# Editing an antibody Fv against the transcriptional activator HxlR

The target was the HTH-type transcriptional activator HxlR: MSEKIKVTCEMEITLKVIGGKWKPLILHYLQEEGPKRYNEILHFLESAPKKTLTNQLRELEEQEIIQRKVFSTTPVKVEYSVTKHGETLYPILEMMCEWGSQNEGDRYEVTNRQCCEE

The starting Fv, numbered sequentially along each chain, was: VH: QVQLVQSGAEVRKPGASVTVSCKTSGYTFTKGGIVWVRQAPGQGLEWMGVIYPGSDATYFAQKFKGRVTLTRDTSTSTVFMELSSLRSDDTAIYYCARKGFKALALYRGVPFDFWGQGTLVTVSS VL: DIVMTQSPLSLPVTPGEAASISCRSSQSLKPYSGFVFFDWYLQKPGQSPQLLIYLASYRATGVPHRFSGSGSGTEFTLKISRVEAEDVGVYYCMQDEDGYTFGQGTKVEIK

Predicted starting complex, target first:
């Protein structure tokens, strides 16, 4: 039997998956637009450091929330996409976006409205 | 409102190729996917492949690998399905359908929520 | 490939009568967070297919409450509590776990 990871409450399990500055944005982007290559994700995020993006993609892959597909082409193509398990997070991501939209106020300027539309 | 409008019926001889277009409207073209499903006369539905217009990623059913090409034109919000090396048993109605990108209400999953009208392709000598 | 097998393939019904359609998958469809990626589609005569049920049991927008879906593992069922004339057509199940494969279809018609 695998050793169990102890958590304080259920919300911590969700945070271990989607916690961090970029993970919710990455997952929402992939869910809505389908599979993407590394540089497409990097460009979408605009300000994410490469090292940070690489680490967050690795963590999501290790948790089986996204999958990384390597194609034996010339040049080699690598695609990231949301797994079936990862798709079950999408309603949570929409609720995060809805709350954020209702609390933009005067303090924030949204420069790329991709969430909570259509 | 979301619409998928397909090109008109085609007649081809065996060995030729055919291209069917699927023009989308009423949603952001780069979101979700477009699947292709065919239906031979008096037969059921058969998935052929999917394209994700946002990334141009494509995936195919094993039966159609090597004969089907899916492309898109973002300036016209249109997807194209080309089937090559046609045989008489490729005679069918070809449908495009949207693989949705939003969870329906509070539920998870993204079904084929909107379908084109279908395009009859007849392959005969 | 996951094979989907429907029964019956033909289902003549009297209006007002209940109807039940079964779909069996060749392998168990794995739940993800309690949800199974399995749909039902209806193709009315002369029309394109339309989404009826998704995630095994959720009705698509505009689908009447007389339609219900259930099942897990390898066994899935679509029920129509009281068939109406507008419900005639061919019903297809589809799995979305590994690629997309449809059942053979069940033709529902008024006898």
């Amino acid at each position: 039997m695998s050793e169990k990871i102890k958590v304080t409450c259920e919300m911590e399990i969700t945070l271990k998956v989607i916690g961090g500055k970029w993970k919710p944005l990455i997952l929402h982007y992939l869910q809505e637009e389908g599979p993407k290559r590394y540089n497409e994700i990097l460009h979408f995020l605009e300000s994410a450091p490469k090292k940070t993006l690489t680490n967050q993609l690795r963590e999501l892959e290790e948790q089986e929330i996204i999958q990384r597909k390597v194609f034996s082409t010339t040049p080699v193509k690598v695609e990231y996409s949301v797994t079936k398990h990862g798709e079950t997070l999408y309603p949570i991501l929409e609720m995060m976006c809805e709350w954020g939209s209702q609390n933009e106020g005067d303090r924030y300027e949204v420069t790329n409205r991709q969430c909570c539309e259509e | 409102q979301v619409q998928l409008v397909q090109s008109g019926a085609e007649v081809r001889k065996p060995g030729a190729s055919v291209t069917v277009s699927c023009k989308t409207s009423g949603y952001t073209f780069t979101k979700g996917g477009i699947v292709w499903v065919r239906q031979a006369p008096g037969q059921g539905l058969e998935w052929m492949g999917v394209i994700y217009p946002g990334s141009d990623a494509t995936y195919f059913a094993q039966k159609f690998k090597g004969r089907v090409t899916l492309t898109r034109d973002t300036s016209t919000s249109t997807v194209f399905m080309e089937l090559s090396s046609l045989r008489s048993d490729d005679t069918a109605i070809y449908y495009c359908a949207r693989k949705g990108f939003k969870a329906l209400a509070l539920y998870r999953g993204v079904p084929f929520d909107f379908w084109g009208q279908g395009t009859l392709v007849t392959v005969s000598s | 490939d996951i094979v989907m097998t429907q029964s019956p393939l033909s289902l003549p019904v009297t209006p007002g009568e209940a109807a039940s359609i079964s779909c069996r998958s060749s392998q168990s469809l794995k739940p993800y967070s309690g949800f199974v990626f399995f749909d039902w589609y209806l193709q009315k005569p002369g029309q394109s297919p339309q989404l009826l049920i998704y995630l095994a049991s959720y009705r698509a927008t505009g689908v009447p409450h007389r339609f219900s879906g259930s099942g897990s593992g390898t066994e899935f069922t679509l029920k129509i509590s009281r068939v109406e004339a507008e419900d005639v057509g061919v019903y297809y199940c589809m799995q979305d776990e590994d690629g997309y494969t449809f059942g053979q279809g069940t033709k529902v018609e008024i006898k």

Every structure and binding outcome described here came from computational prediction, and none was measured.

## Heavy G32P + light S33M

The predicted grip of this variant on the target loosened greatly, and the starting design remained the incumbent. Heavy G32 had formed a backbone-to-backbone hydrogen bond with target E32, while light S33 had hydrogen-bonded to target T88. The variant could not be placed reliably. Either edit might have been responsible, since proline lacks a backbone amide hydrogen and methionine lacks serine's hydroxyl.

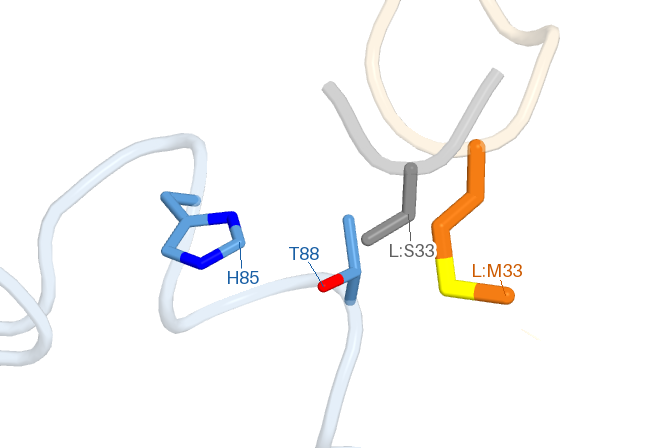
Light S33M beside target H85 and T88, with the old side chain gray, the new one orange and target residues blue. Here and below, any dashes link polar atoms that lie close in one sampled model; the text goes by what most predictions agree on, which may be fewer bonds.

## Heavy S55A + light S33L

This variant's modelled binding fell far short of the incumbent's. Heavy S55 had hydrogen-bonded to the backbone of target P35 and rested against target K36. No dependable arrangement emerged, but both edits removed a hydrogen-bonding hydroxyl, which suggested that at least one of these small polar contacts mattered.

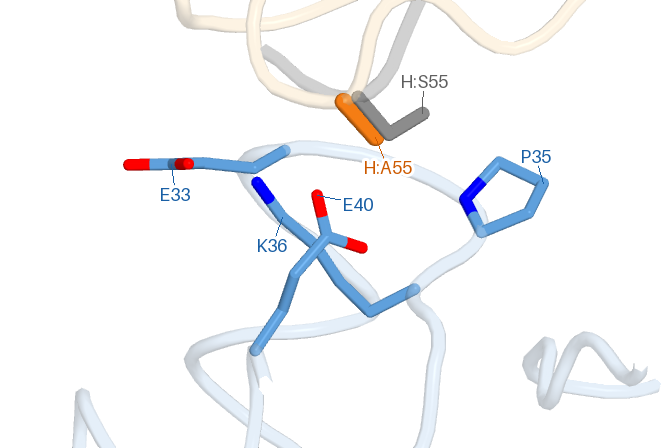
Heavy S55A with target E33, P35, K36 and E40.

## Heavy T28N + heavy K99P

The sequence containing these edits was predicted to bind more tightly and became the incumbent. Heavy T28 had only grazed target E118, whereas the asparagine hydrogen-bonded to target E117. Heavy K99 had lain near target K84, and the proline, which made no persistent contact, plausibly relieved repulsion between the two positive charges.

Further along CDR-H3, heavy F101 traded target E32 for packing against target Q31 and Y90, and heavy A103 settled against target P91. The contributions of the two edits could not be separated.

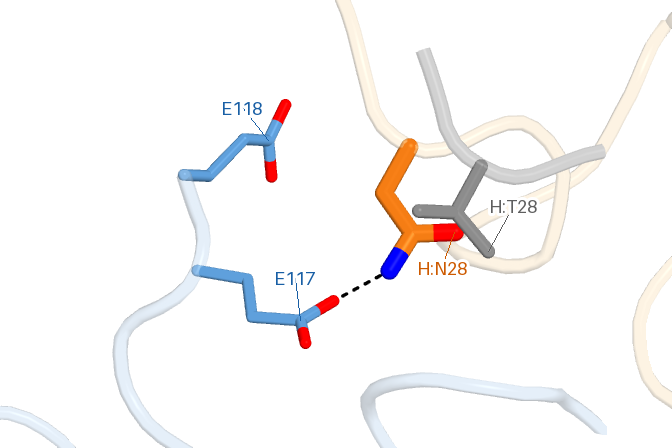
Heavy T28N near target E117 and E118.

## Heavy N28H + light S33Y + light E97Y

In computed binding, this step brought a large loss relative to the incumbent. It replaced the hydrogen-bond partners of target E117 and T88, along with light E97, which had only skirted target K84. The new contacts were too uncertain to interpret, although tyrosine may have been too bulky for the place of light S33.

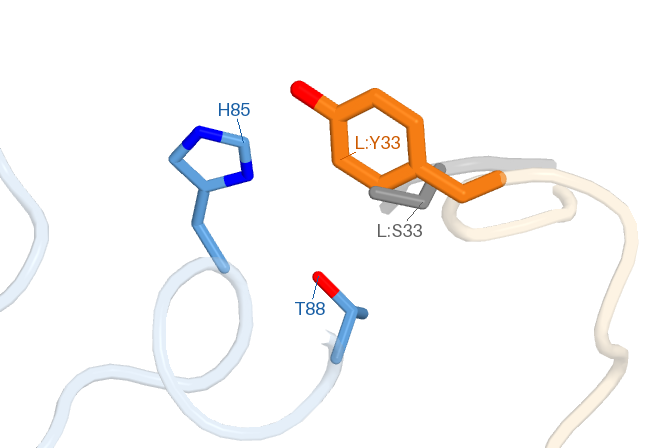
Light S33Y alongside target H85 and T88.

## Heavy T30R + heavy K31R + heavy A103L

According to the model, these edits likely enhanced binding, and all three were carried forward. In CDR-H1, heavy T30 had scarcely reached the target, but the arginine lay against target E33 and formed a salt bridge with it, despite the nearby positive charge of target K36. Heavy R31 kept the lysine's salt bridge to target E32, added another to target E94 and hydrogen-bonded to target Y90. Arginine's long reach and broad guanidinium group probably suited this acidic surface.

Heavy L103 touched target P91, as the alanine had. The gain came despite the loss of the hydrogen bond from heavy N28 to target E117, the packing of heavy L104 against target P91 and the salt bridge from light D96 to target K84.

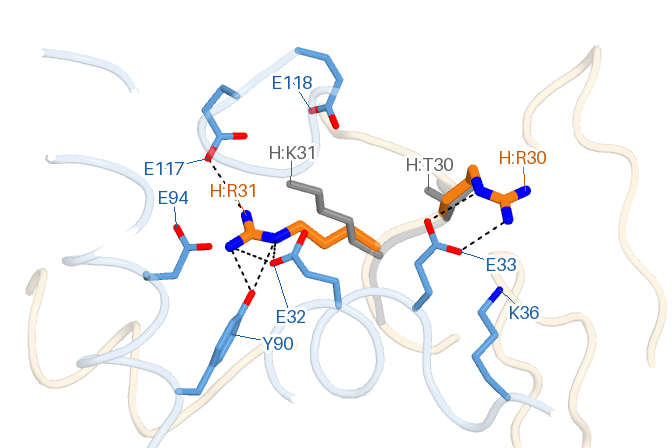
Heavy T30R + heavy K31R among target E32, E33, K36, Y90 and E94.

## Heavy R30K + heavy A57V + light D96E

The prediction suggested that these edits might render the Fv a far weaker binder than the incumbent. Heavy K30 still touched target E33 but formed no salt bridge, and heavy R31 and R108 both lost their bridges to target E94. Heavy V57 reached target E79 as well as P35, while light E96 preserved the backbone hydrogen bond with target K84. Positive charge alone may have been insufficient at heavy position 30, though the other edits could also have disturbed the network.

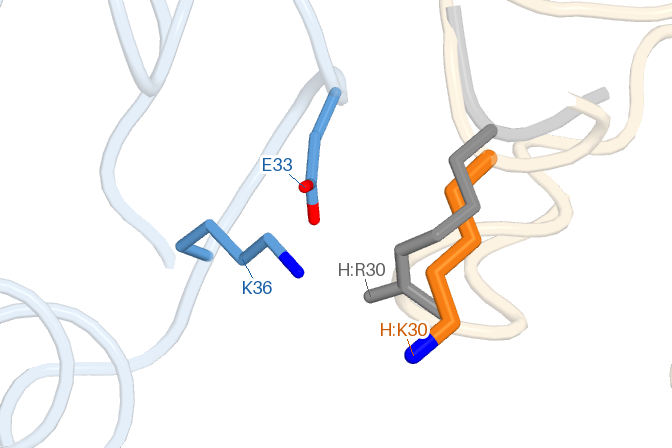
Heavy R30K next to target E33 and K36.

## Heavy R30E + heavy G54I + heavy A57P

The modelled hold on the target slackened sharply. Heavy E30 put a negative charge beside target E33, where there had been a salt bridge, and heavy R31 lost its bridge to target E94. In CDR-H2, heavy I54 kept the backbone hydrogen bond to target K36 and added packing against target E33, while heavy P57 gained contact with target E79. The charge reversal offered the simplest explanation, although it was not tested alone.

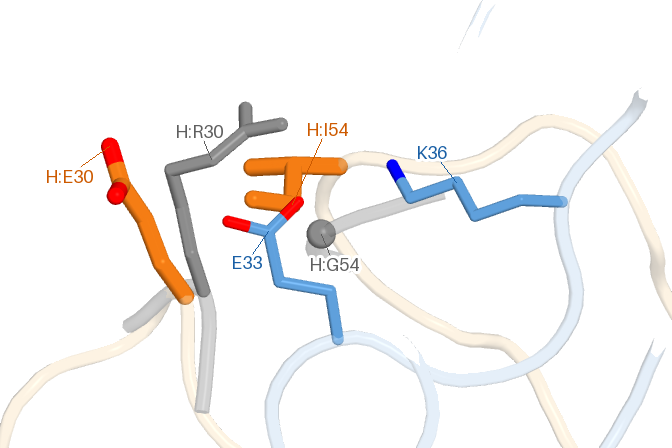
Heavy R30E + heavy G54I with target E33 and K36.

## Heavy G54V + heavy S55E + heavy F101D

In predicted binding, this variant underperformed the incumbent by a wide margin. Heavy G54 and S55 had hydrogen-bonded along the target stretch from E33 to K36, and heavy F101 had lain against target Q31 and Y90. With no trustworthy structure for the variant, crowding in CDR-H2 and the exchange of an aromatic ring for a carboxylate remained only possible causes.

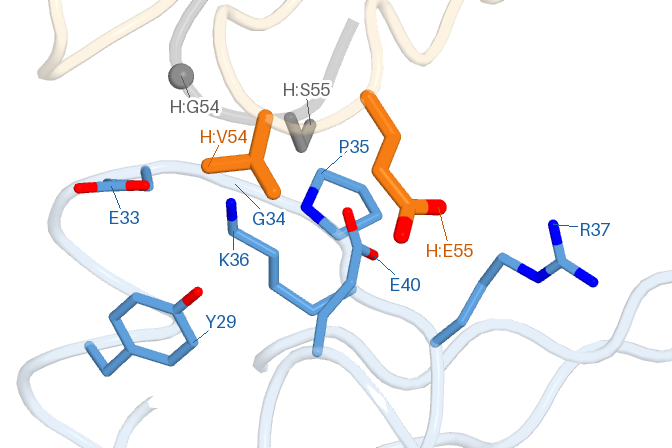
Heavy G54V + heavy S55E, laid onto the earlier design's pose, near target E33, G34, P35 and K36.

## Heavy Y59F + light F35I

This sequence was predicted to bind more loosely than the incumbent. Heavy F59 retained the ring's contacts with target P35 and F71 but lost the hydrogen bond to target E79. Light position 35 merely brushed target T88 both before and after. The missing tyrosine hydroxyl was therefore the likelier cause, although a cost from the light-chain edit could not be excluded.

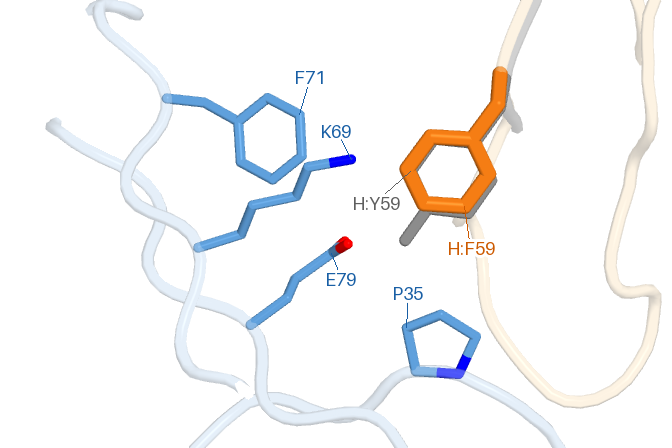
Heavy Y59F among target P35, K69, F71 and E79.

## Heavy G32H + heavy A57F + light D96Q

The computed result for binding was a steep loss against the incumbent. Heavy G32 and light D96 had made backbone hydrogen bonds with target E32 and K84, respectively, and heavy A57 had sat against target P35. The variant's position was uncertain, but large rings may have obstructed the close approach that glycine and alanine allowed.

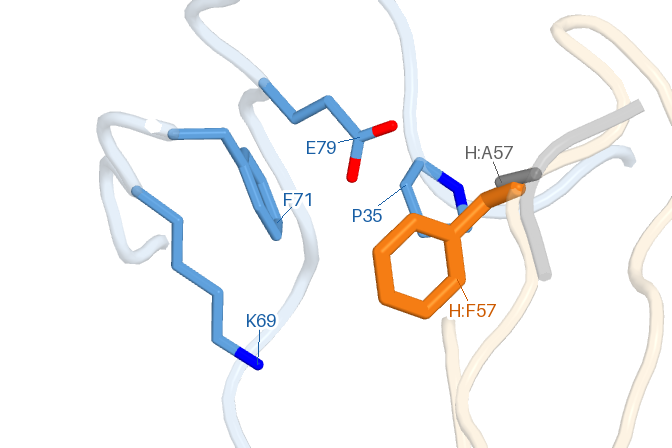
Heavy A57F, superimposed on the earlier design's pose, with target P35, K69, F71 and E79.

## Heavy Y59F + light S33P + light F37P

By the model's account, this combination likely diminished binding severely. It removed the hydroxyls directed at target E79 and T88, together with the light F37 ring that had rested on target K84 and E87. No reliable complex was obtained. Two prolines might also have distorted CDR-L1.

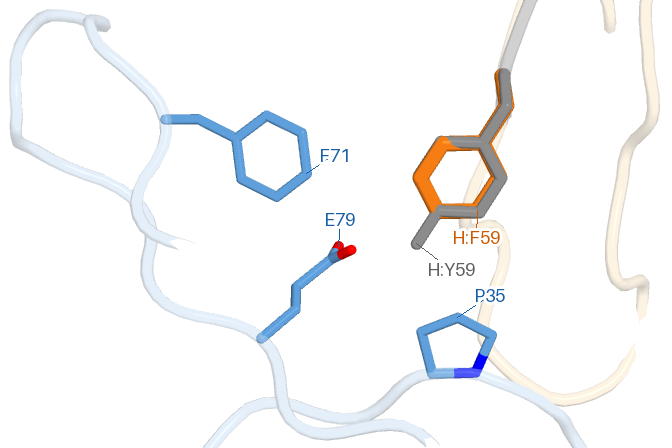
Heavy Y59F beside target P35, F71 and E79.

## Heavy R30T + heavy L103A

These reversions were expected to leave the Fv less potent at binding than the incumbent. Heavy T30 gave up the salt bridge to target E33 for a glancing contact, and heavy S55 lost its hydrogen bond to that residue's backbone. Heavy A103 still met target P91. Because heavy R31 was retained, the step implied that heavy R30, L103 or both contributed in their own right, with the contacts pointing toward the arginine.

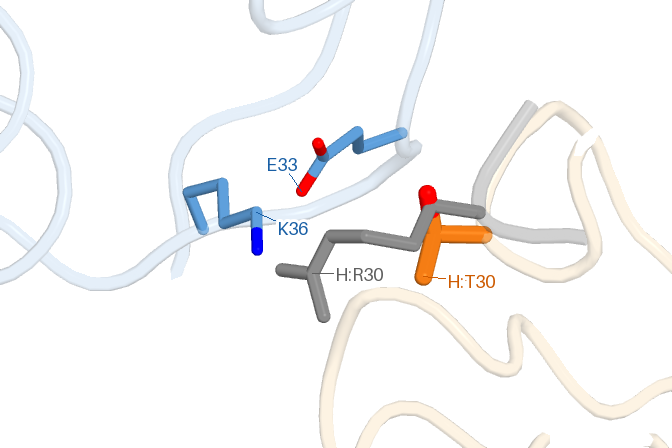
Heavy R30T near target E33 and K36.

## Heavy Y52N + heavy S55W + light F37R

The variant's predicted grip was far looser than the incumbent's. Heavy Y52 had covered target G34 and P35, heavy S55 had hydrogen-bonded to the adjacent target backbone, and light F37 had contacted target K84 and E87. The model gave no firm placement, so the loss of two aromatic surfaces could not be distinguished from crowding by tryptophan.

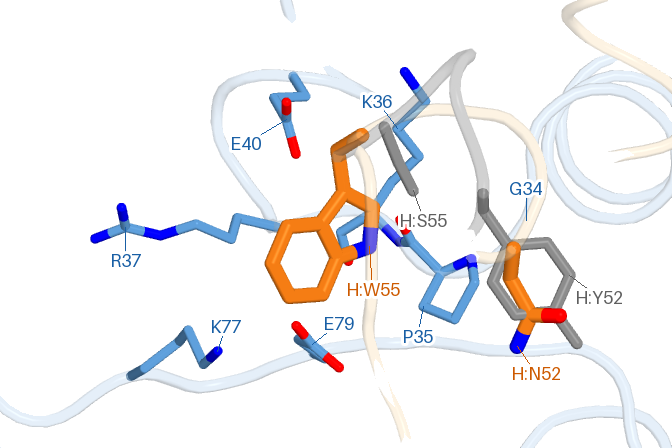
Heavy Y52N + heavy S55W, overlaid on the earlier design's pose, around target G34, P35, K36 and R37.

## Heavy G54P + heavy L103G

Modelled binding lagged far behind that of the incumbent. Heavy P54 lost the backbone hydrogen bond to target K36, and heavy G103 no longer packed against target P91. The Fv shifted, parting heavy R31 from its bonds to target Y90 and E94, although light D96 regained its salt bridge to target K84. Stiffening one loop while stripping a side chain from another may have misaligned the heavy chain.

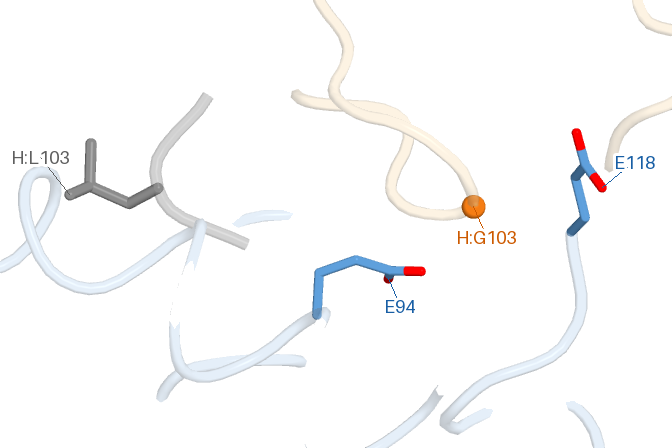
Heavy L103G with target E94 and E118, the old binder laid onto the new pose.

## Heavy R30I + heavy S55G + heavy L103R

The sequence carrying these edits was computed to bind much more loosely than the incumbent. Heavy I30 touched target E33 without a salt bridge, heavy G55 lost the serine's hydrogen bonds, and heavy R103 found no lasting partner. The Fv shifted, and heavy R31 again lost its bonds to target Y90 and E94. New salt bridges from heavy D56 to target R37 and from light D96 to target K84 apparently did not compensate.

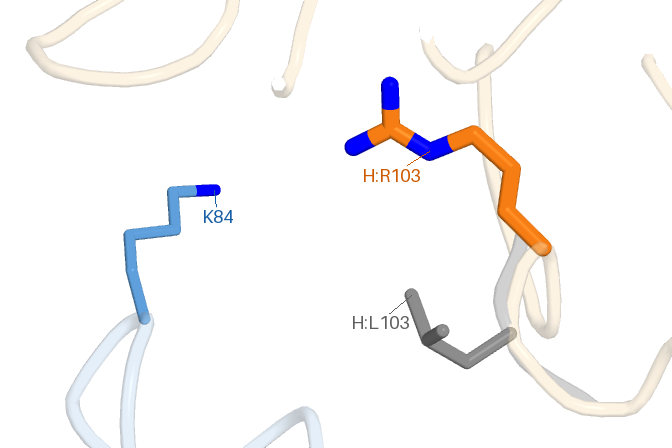
Heavy L103R with target K84, the old binder superimposed on the new pose.

## Heavy T28N + T30R + K31R + K99P + A103L

The best design overall carried these five heavy-chain edits and an unchanged light chain: VH: QVQLVQSGAEVRKPGASVTVSCKTSGYNFRRGGIVWVRQAPGQGLEWMGVIYPGSDATYFAQKFKGRVTLTRDTSTSTVFMELSSLRSDDTAIYYCARPGFKLLALYRGVPFDFWGQGTLVTVSS VL: DIVMTQSPLSLPVTPGEAASISCRSSQSLKPYSGFVFFDWYLQKPGQSPQLLIYLASYRATGVPHRFSGSGSGTEFTLKISRVEAEDVGVYYCMQDEDGYTFGQGTKVEIK

It was predicted to bind far better than the starting design, with moderate confidence in the modelled interface.

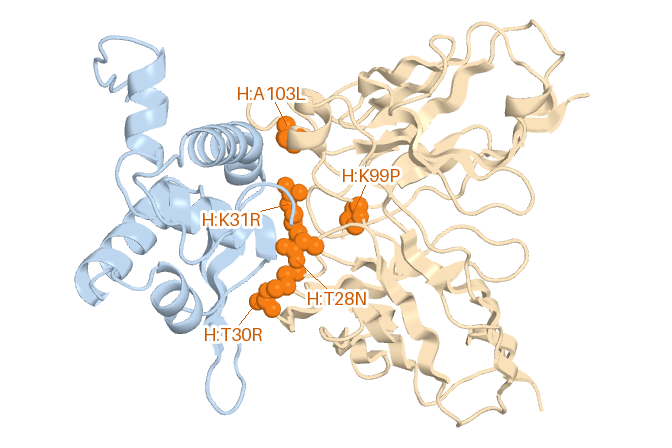
The whole final complex, with the target pale blue, the binder pale orange and side chains that differ from the start as orange spheres.

The predictions favored arginines at heavy positions 30, 31 and 108, facing the acidic target residues E32, E33, E94 and E98. They also favored an uncharged heavy position 99 and hydrophobic CDR-H3 side chains, with heavy F101, L103, L104 and Y107 lying along the target helix from Y90 to M95. Around the target stretch from E32 to K36, the preferred design kept small residues at heavy G32, G54, S55 and A57, an aromatic ring at heavy Y52, and the heavy Y59 hydroxyl directed at target E79. Against the target segment from K84 to T88, it kept the rings of light Y32 and F37, the hydroxyl of light S33 and the backbone hydrogen bond of light D96.

The predictions disfavored combinations that replaced heavy R30, put bulk or proline at the small positions, or removed contacting hydroxyls and rings. Since every step combined edits, these preferences at single positions remained inferences.